The target is a VRR-NUC domain-containing protein, or possibly one domain of it.

Target sequence: MEEKRIEQKLVRMTSRLGGVALKFISPGCAGVPDRLVLMPGGKAAFVEVKAPGRKPRPLQIRRISQLRRLGFQVFVVDGTDQIEEVLQKIGGDA

Starting antibody Fv, with heavy (HC) and light (LC) chains each numbered sequentially: VH: QVQLKQSGPGLVQPSQSLSITCTVSGFSLTIYDVHWVRQSPGKGLEWLGVIDDEDDTTYNTPFTSRLSINKDNSKSQVFFKMNSLQSNDTAIYYCARGYMPMSGIPAYWGQGTLVTVSA VL: DILLTQSPVILSVSPGERVSFSCRASQSRRNNLHWYQQRTNGSPRLLIKYATQLLSGIPSRFSGSGSGTDFTLSINSVESEDIADYYCQQSSDPLATFGAGTKLELK

Structure prediction before any mutation:
């Protein structure tokens, strides 16, 4: 519904920038972010998509923290109006 | 270099139609959205609509019955048509590319087309 | 729909003075608020996106602040080239709205 629409815009907009927003699945490791976003120039980030006003669950918070400690960017979005800025931060200004 | 070049100014009689061609370069219409905005002394900057990379259009509510935006990706052209013009439609009309694909920020603007609707 | 209210209508200042432009949204926009400059006979020029992010090539004397409903554009030392109209803009995906503008003029 709202979450699906937000994720669809992320996928479509990433594609138009020349990247790919892969569905990220890690068997045996629960709570990973929904998407691995890959952009030209070897740039990568994880993106968790939530319905408007929702926050990550506790296990998701732990995974986000783990990924950030490893040096990866992780973004949490809950609105379509946030996606442009997030992708800009991942890929930089053109 | 991103550029948007608009067809020249027009004098339009009341109840007639306005057509403006926006020719773009430095980017692909299969990737970026093109917005249309007009500016008048009475109403300032007024967003009219957008055509996206997949040819889907969204129009501002007051204009839905008389505005049509189309494009030809191979010619790098966007076509603006508005019907039934009245004197209060006198304005400078702009096309503008969004900052990023699917952007809500008109960032690169054409030079503007002055449209005067005779009284 | 979202209404943007800009104040004041006109700002009159001397060169070198600090000025601030106000934009108030009728509903919270988080940081989804952008600023434009328009000089006489020119097209609008995007200065700041997402409330605070200065575009490349815009002088560092320009800055933006605010979130939610109240947003400010500031020039910390006005120069004569800054004489222009200034507009705020928001997008409700995909509908965009602009404020009525604030005119900056020199005394």
């Amino acid at each position: 519904m709202e979450e699906k629409r937000i994720e669809q815009k992320l996928v479509r907009m990433t594609s138009r920038l020349g990247g790919v927003a892969l569905k990220f699945i890690s068997p045996g490791c629960a709570g990973v972010p929904d998407r691995l976003v890959l952009m030209p120039g070897g740039k990568a980030a994880f993106v968790e998509v939530k319905a408007p006003g929702r926050k990550p669950r506790p296990l998701q918070i732990r995974r986000i923290s783990q990924l950030r400690r490893l040096g990866f960017q992780v973004f949490v979005v809950d609105g379509t109006d946030q996606i442009e800025e997030v992708l800009q931060k991942i890929g930089g200004d053109a | 270099q991103v550029q948007l070049k608009q067809s020249g100014p027009g004098l339009v009689q009341p109840s007639q139609s306005l057509s403006i061609t926006c020719t773009v370069s430095g980017f692909s219409l299969t990737i970026y959205d093109v917005h249309w905005v007009r500016q008048s002394p009475g109403k300032g900057l007024e967003w009219l609509g957008v055509i996206d990379d997949e040819d889907d259009t969204t129009y501002n509510t007051p204009f839905t019955s008389r505005l049509s935006i189309n494009k030809d990706n191979s010619k790098s052209q966007v076509f603006f048509k508005m019907n039934s013009l009245q004197s209060n439609d006198t304005a400078i009309y702009y096309c503008a590319r969004g900052y990023m694909p699917m952007s809500g920020i008109p960032a690169y603007w054409g030079q503007g087309t002055l449209v005067t609707v005779s009284a | 729909d979202i209404l943007l209210t800009q104040s004041p209508v006109i700002l009159s200042v001397s060169p070198g003075e600090r000025v601030s432009f106000s934009c108030r949204a009728s509903q919270s926009r988080r940081n989804n608020l952008h600023w434009y400059q328009q000089r006489t006979n020119g097209s609008p020029r995007l200065l700041i996106k997402y409330a605070t992010q200065l575009l490349s090539g815009i002088p560092s004397r320009f800055s933006g602040s605010g979130s939610g409903t109240d947003f400010t554009l500031s020039i910390n030392s006005v120069e004569s080239e800054d004489i222009a109209d200034y507009y705020c803009q928001q997008s409700s995906d995909p509908l965009a709205t602009f404020g009525a503008g604030t005119k900056l003029e020199l005394k």

Every structure here is computed, and every verdict on binding is a prediction drawn from a modelled interface, not a measurement.

What does HC P101W do to binding?

Result: It greatly weakens predicted binding, and the starting design remains the working design. Pro101, in CDR-H3, rests against the target's helical Arg16 and Leu17. With tryptophan, the complex cannot be modelled reliably. Proline is compact and restrains the backbone, so the loop may depend on the shape it imposes.

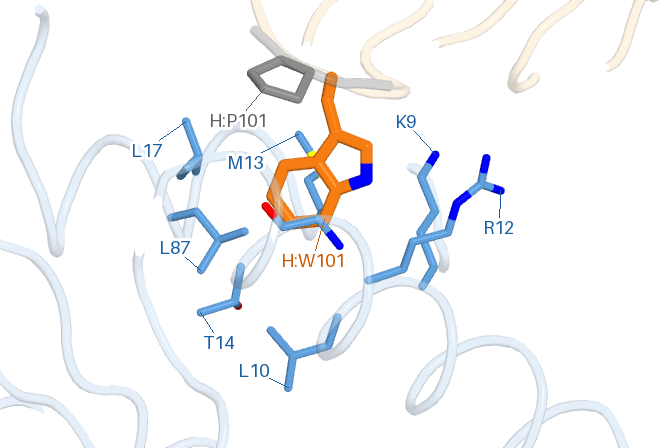
HC P101W laid onto the earlier pose near target Arg12, Met13 and Leu17, with the old side chain gray, the new one orange and target residues blue. Each close-up shows one of several predicted models, with close polar atoms joined by dashes; the text goes by what most predictions agree on, which may be fewer bonds.

How does HC M102F change the interaction with the target?

Result: It loosens the predicted interaction sharply and is dropped. Met102 of CDR-H3 lies against target Lys9, Arg12 and Met13, whereas the phenylalanine mutant has no dependable placement. Both side chains are hydrophobic, but methionine can bend around its neighbors in a way that a rigid ring probably cannot.

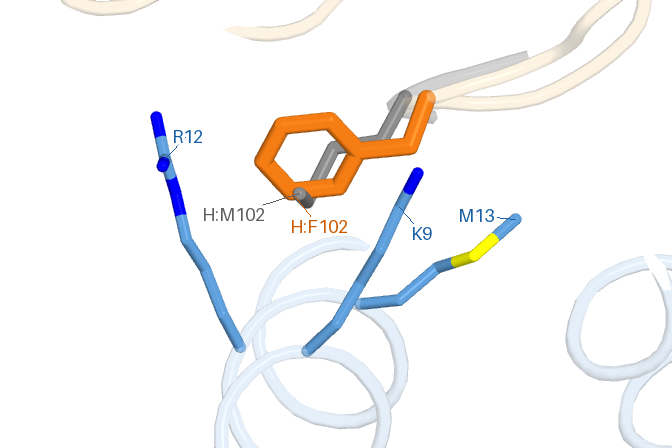
HC M102F with target Lys9, Arg12 and Met13.

Plainly put, does LC Y50W help or harm binding?

Result: It is predicted to help, and this mutant becomes the working design. Tyr50, in CDR-L2, hydrogen bonds to target Glu84 and lies against Glu84 and Glu85. Tryptophan gives up the bond but keeps the packing, while LC Asp93 gains contact with target Asp81. The broader ring may cover this helical surface well enough to outweigh the missing hydroxyl.

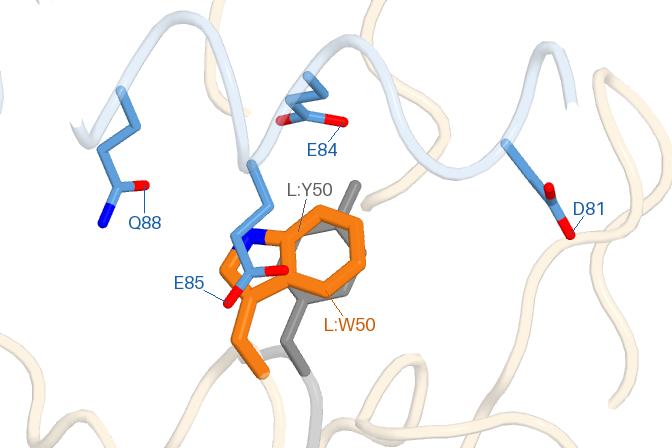
LC Y50W with target Asp81, Glu84, Glu85 and Gln88.

Can we order HC G104R without worrying about losing binding?

Result: No, predicted binding drops, so glycine stays. The backbone of Gly104, in CDR-H3, hydrogen bonds to target Glu84. Arginine loses that bond and brings its positive charge near target Lys9, where repulsion is likely.

Elsewhere, LC Gln53 gains a hydrogen bond to target Glu85, and LC Asp93 a salt bridge to target Arg5. However, HC Glu54 loses its salt bridge to target Arg16, and LC Asp93 its packing against target Thr80 and Asp81.

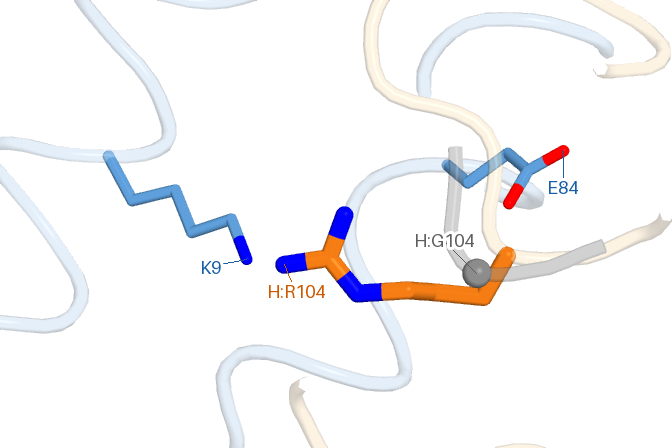
HC G104R with target Lys9 and Glu84.

Is the HC M102Y mutant worse at binding than the working design?

Result: Yes, it is predicted to be worse and is set aside. Tyrosine hydrogen bonds to target Arg12 and Arg16 and packs against them and Met13, but it lacks methionine's contact with Lys9. LC Asp93 also stops packing against target Thr80 and Asp81. The hydroxyl may explain why tyrosine suffers less than phenylalanine, yet neither ring seems to fit as methionine does.

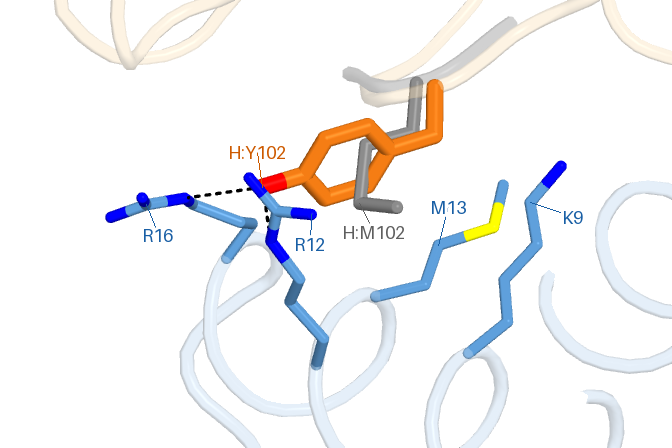
HC M102Y with target Lys9, Arg12, Met13 and Arg16.

What do LC N31S and LC W50Y together do to affinity?

Result: They leave predicted affinity about the same, and the working design stands. Ser31, in CDR-L1, keeps the hydrogen bond that asparagine makes to target Glu85. Tyr50 restores the bond to target Glu84 and, like tryptophan, lies against Glu84 and Glu85. A tie could mean that both edits are neutral or that their effects cancel.

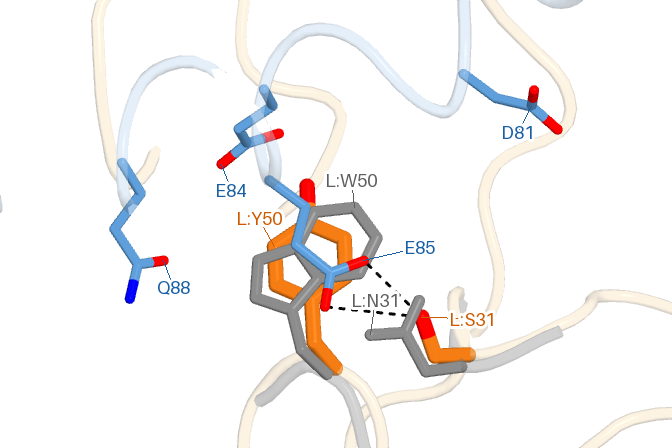
LC W50Y and LC N31S with target Asp81, Glu84, Glu85 and Gln88.

What happens to binding with HC P101Q and LC N32Y?

Result: Predicted binding weakens greatly, and neither edit is kept. The pair replaces the proline against target Arg16 and Leu17 and the CDR-L1 asparagine that hydrogen bonds to the backbone of target Asp81. No trustworthy model of the complex emerges. Losing proline's restraint would fit the P101W result, but we cannot divide the blame.

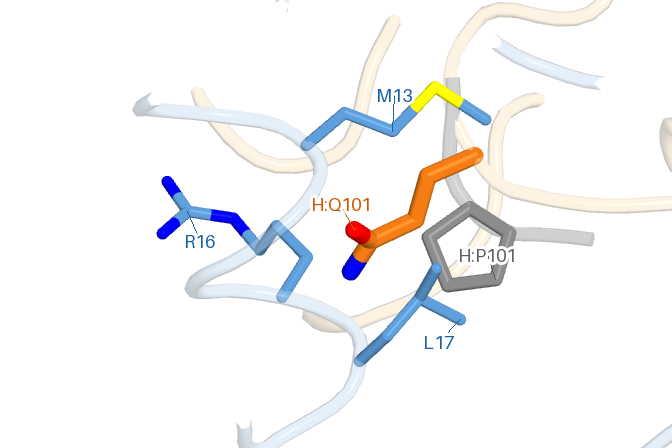
HC P101Q laid onto the earlier pose, with target Met13, Arg16 and Leu17.

What do HC D52F and LC W50Y do to the interaction?

Result: They loosen the predicted interaction severely and are discarded. Asp52, in CDR-H2, forms a salt bridge with target Arg12, and LC Trp50 covers target Glu84 and Glu85. The mutant's position on the target is uncertain. Tyr50 is tolerated in the starting design, so suspicion falls on exchanging a small acid for a bulky, uncharged ring, though D52F is not tested alone.

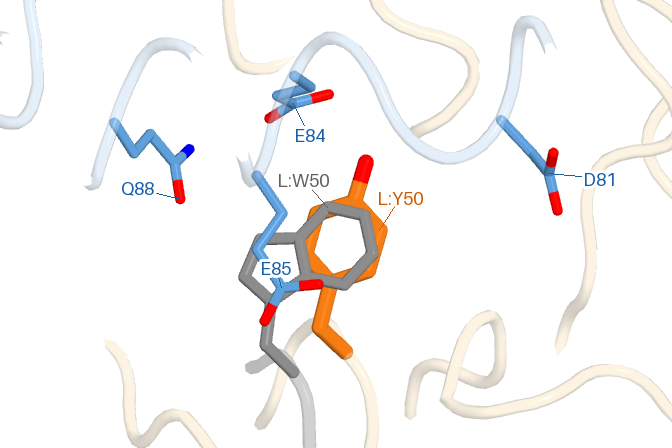
LC W50Y with target Asp81, Glu84, Glu85 and Gln88.

Do HC Y99H and LC R30I help or harm?

Result: They do great harm to predicted binding and are left behind. Tyr99, in CDR-H3, hydrogen bonds to target Asp93, while Arg30, in CDR-L1, forms a salt bridge with target Asp78. Histidine has a shorter reach and isoleucine has no charge, so both links to the target's loops are at risk. With no reliable structure for the mutant, we cannot tell which matters more.

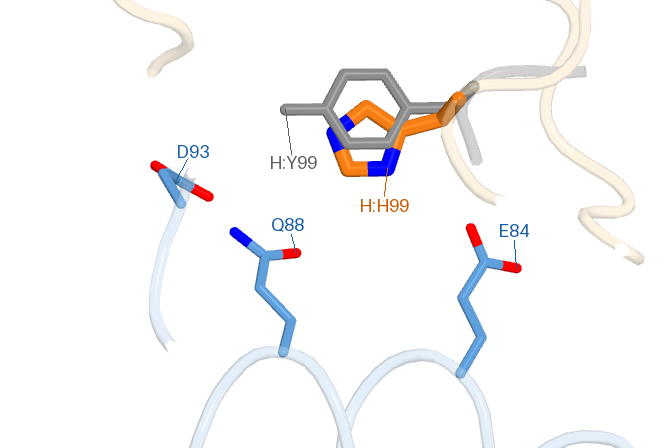
HC Y99H with target Glu84, Gln88 and Asp93.

Could we order LC R30F and expect to keep our binding?

Result: No, binding is expected to drop, so arginine stays. Its salt bridge to target Asp78 disappears, and phenylalanine only grazes target Gln82. Across the interface, HC Glu54 gains packing against target Arg16 while HC Pro101 loses it. This acidic part of the target appears to prefer a positive charge to a hydrophobic group.

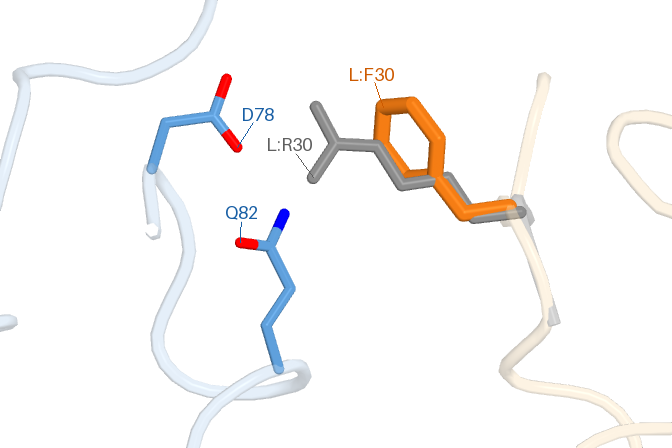
LC R30F with target Asp78 and Gln82.

Does the HC M102E mutant bind worse than the working design?

Result: Yes, far worse by prediction, and methionine stays. Glutamate might look like a partner for target Lys9 and Arg12, but the mutant cannot be placed with confidence. Methionine probably uses the hydrocarbon stretches of those side chains, along with target Met13, as a greasy surface. Such a site would suit a flexible nonpolar residue better than a charge or a stiff ring.

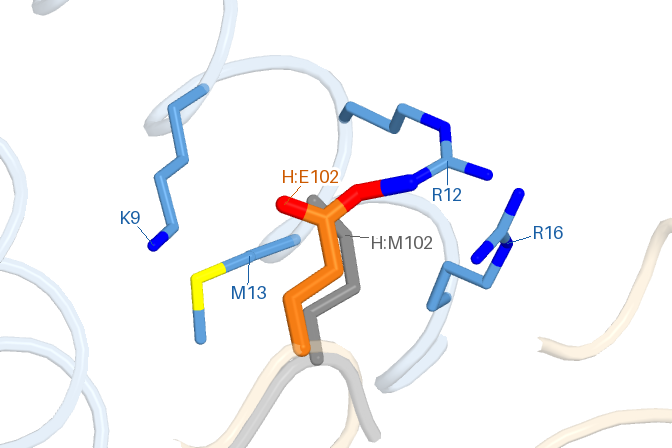
HC M102E with target Lys9, Arg12, Met13 and Arg16.

What does LC N31S alone do to affinity?

Result: It raises predicted affinity, and the mutant becomes the working design, carrying Ser31 and Trp50. Asparagine and serine both hydrogen bond to target Glu85, so the contacts do not explain the gain, though the smaller residue may fit more easily. The earlier tie now looks like a benefit from Ser31 offset by the return to Tyr50.

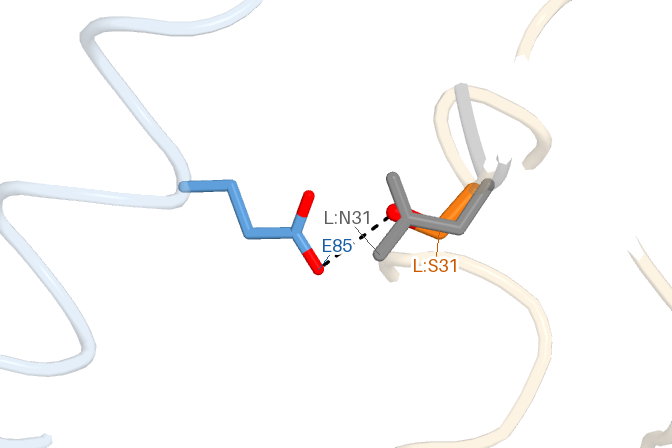
LC N31S with target Glu85.

What does LC D93R do to binding?

Result: It greatly weakens predicted binding and is rejected. LC Asp93, in CDR-L3, forms a salt bridge with target Lys9, hydrogen bonds to Thr80 and packs against Thr80 and Asp81. Arginine keeps no lasting contact, and LC Lys49 also loses its hydrogen bond to target Gln88. Reversing the charge probably turns attraction to Lys9 into repulsion.

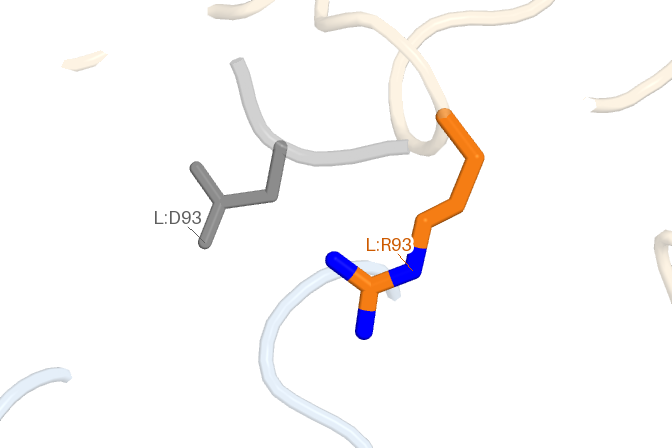
LC D93R, with the old binder laid onto the new pose and no target residue near enough to draw.

How do LC Q53N and LC L55Q affect the interaction?

Result: They tighten the predicted interaction, and both enter the working design. In CDR-L2, Gln53 hydrogen bonds to target Gln88, whereas the shorter asparagine makes no consistent contact. Position 55 stays clear of the target with either residue.

The gains appear in CDR-H3, where HC Tyr99 now hydrogen bonds to target Gln88 and joins HC Met100 in packing against it. Meanwhile, HC Asp52 loses its salt bridge to target Arg12, and framework LC Lys49 loses its links to target Gln88 and Asp93. Handing Gln88 to the heavy chain may be the advantage, but neither edit can be credited alone.

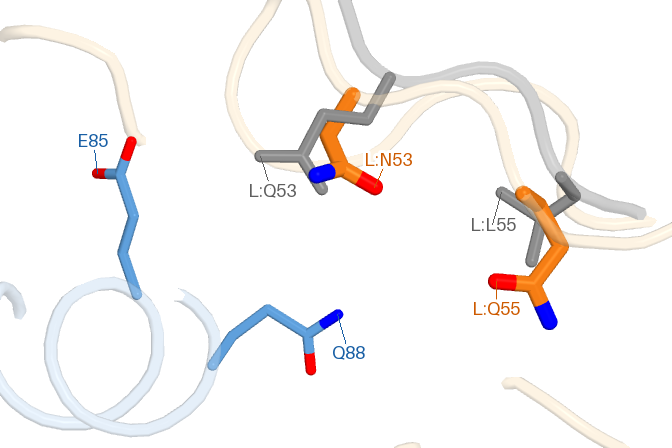
LC Q53N and LC L55Q with target Glu85 and Gln88.

In plain terms, do HC M100F and LC W50Y help or harm?

Result: They harm predicted binding badly, and the working design is unchanged. Met100, in CDR-H3, nestles among target Met13, Leu17, Glu84 and Gln88, while LC Trp50 now covers target Gln88 as well as Glu84 and Glu85. The mutant yields no convincing arrangement of the complex. Phenylalanine may be too rigid for methionine's niche, although the accompanying edit clouds that inference.

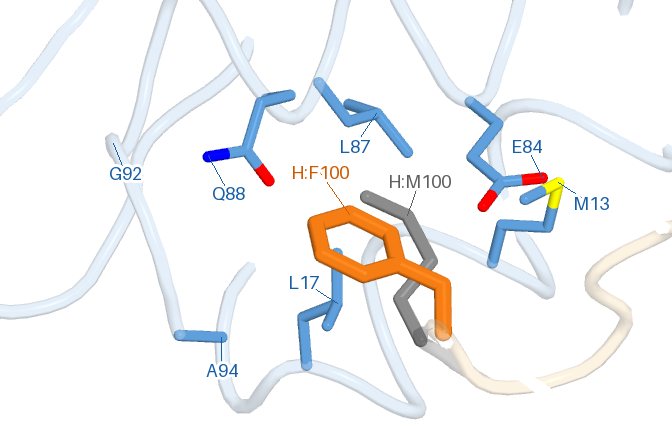
HC M100F with nearby target residues including Met13, Leu17, Glu84, Leu87 and Gln88.

Can we order LC S91D without fear of losing binding?

Result: Yes, predicted binding holds about steady, though the edit is not adopted. Ser91, in CDR-L3, only brushes target Asp81. Aspartate puts a negative charge near target Glu84, which would ordinarily be unfavorable. The contacts do not show why this costs so little.

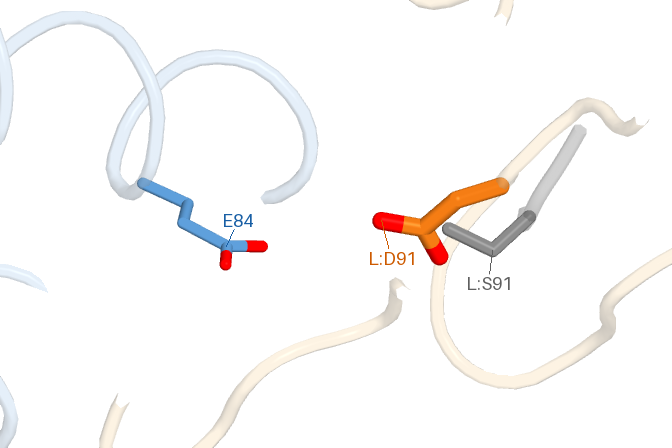
LC S91D with target Glu84.

Is the mutant with LC W50Y alone worse than the working design?

Result: Yes, it is predicted to be worse, so tryptophan stays. Tyrosine lies against the same target Glu84, Glu85 and Gln88 and adds a hydrogen bond to Glu84, while LC Asn53 gains one to Gln88. But HC Tyr99 loses its bond to target Gln88, and LC Asn32 its bond to the backbone of target Asp81. The larger ring again seems more useful than the hydroxyl, perhaps because it helps seat neighboring loops.

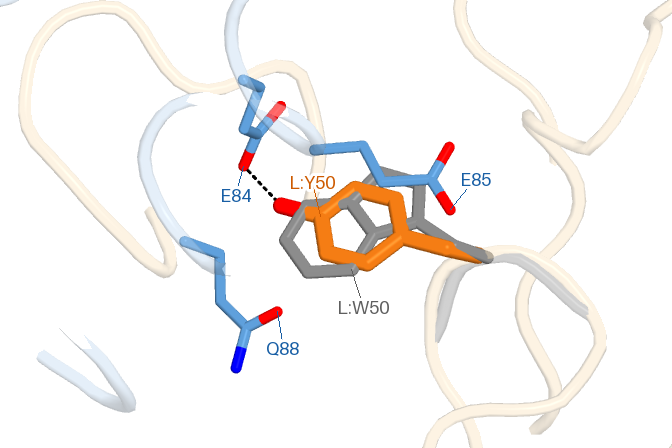
LC W50Y with target Glu84, Glu85 and Gln88.

The best design overall carries LC N31S, Y50W, Q53N and L55Q, with the heavy chain unchanged. It is predicted to bind far better than the start, and its interface is modelled with moderate confidence.

Final sequence: VH: QVQLKQSGPGLVQPSQSLSITCTVSGFSLTIYDVHWVRQSPGKGLEWLGVIDDEDDTTYNTPFTSRLSINKDNSKSQVFFKMNSLQSNDTAIYYCARGYMPMSGIPAYWGQGTLVTVSA VL: DILLTQSPVILSVSPGERVSFSCRASQSRRSNLHWYQQRTNGSPRLLIKWATNLQSGIPSRFSGSGSGTDFTLSINSVESEDIADYYCQQSSDPLATFGAGTKLELK

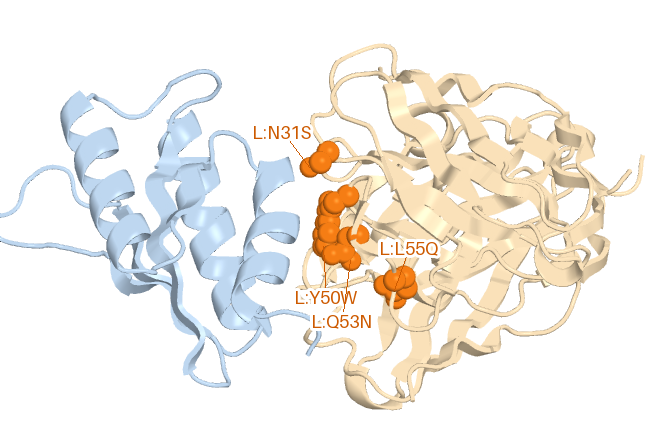
The whole final complex, with the target pale blue, the binder pale orange and side chains that differ from the start as orange spheres.

So what does this target want from a binder? The predictions favor a nonpolar CDR-H3 center, with flexible HC Met100 and Met102 flanking compact Pro101, against target Lys9, Arg12, Met13, Arg16 and Leu17. Beside it, HC Ser103 and the Gly104 backbone hydrogen bond to target Glu84, Ile105 packs against it, and HC Tyr99 reaches target Gln88 and Asp93.

Around that center, they favor complementary charges: HC Asp53 and Glu54 for target Arg16, LC Asp93 for target Lys9, and LC Arg29 and Arg30 for target Asp81 and Asp78. Over target Glu84, Glu85 and Gln88, they favor a broad tryptophan at LC 50, with a small hydrogen-bonding serine at LC 31 and, as a pair, LC Asn53 and Gln55.

The predictions argue against replacing HC Pro101, putting a ring or an acid at HC 102, placing arginine at HC 104 or LC 93, and trading LC Arg30 for a hydrophobic residue. An extra hydrogen bond is not enough to favor an edit when the surrounding contacts suffer.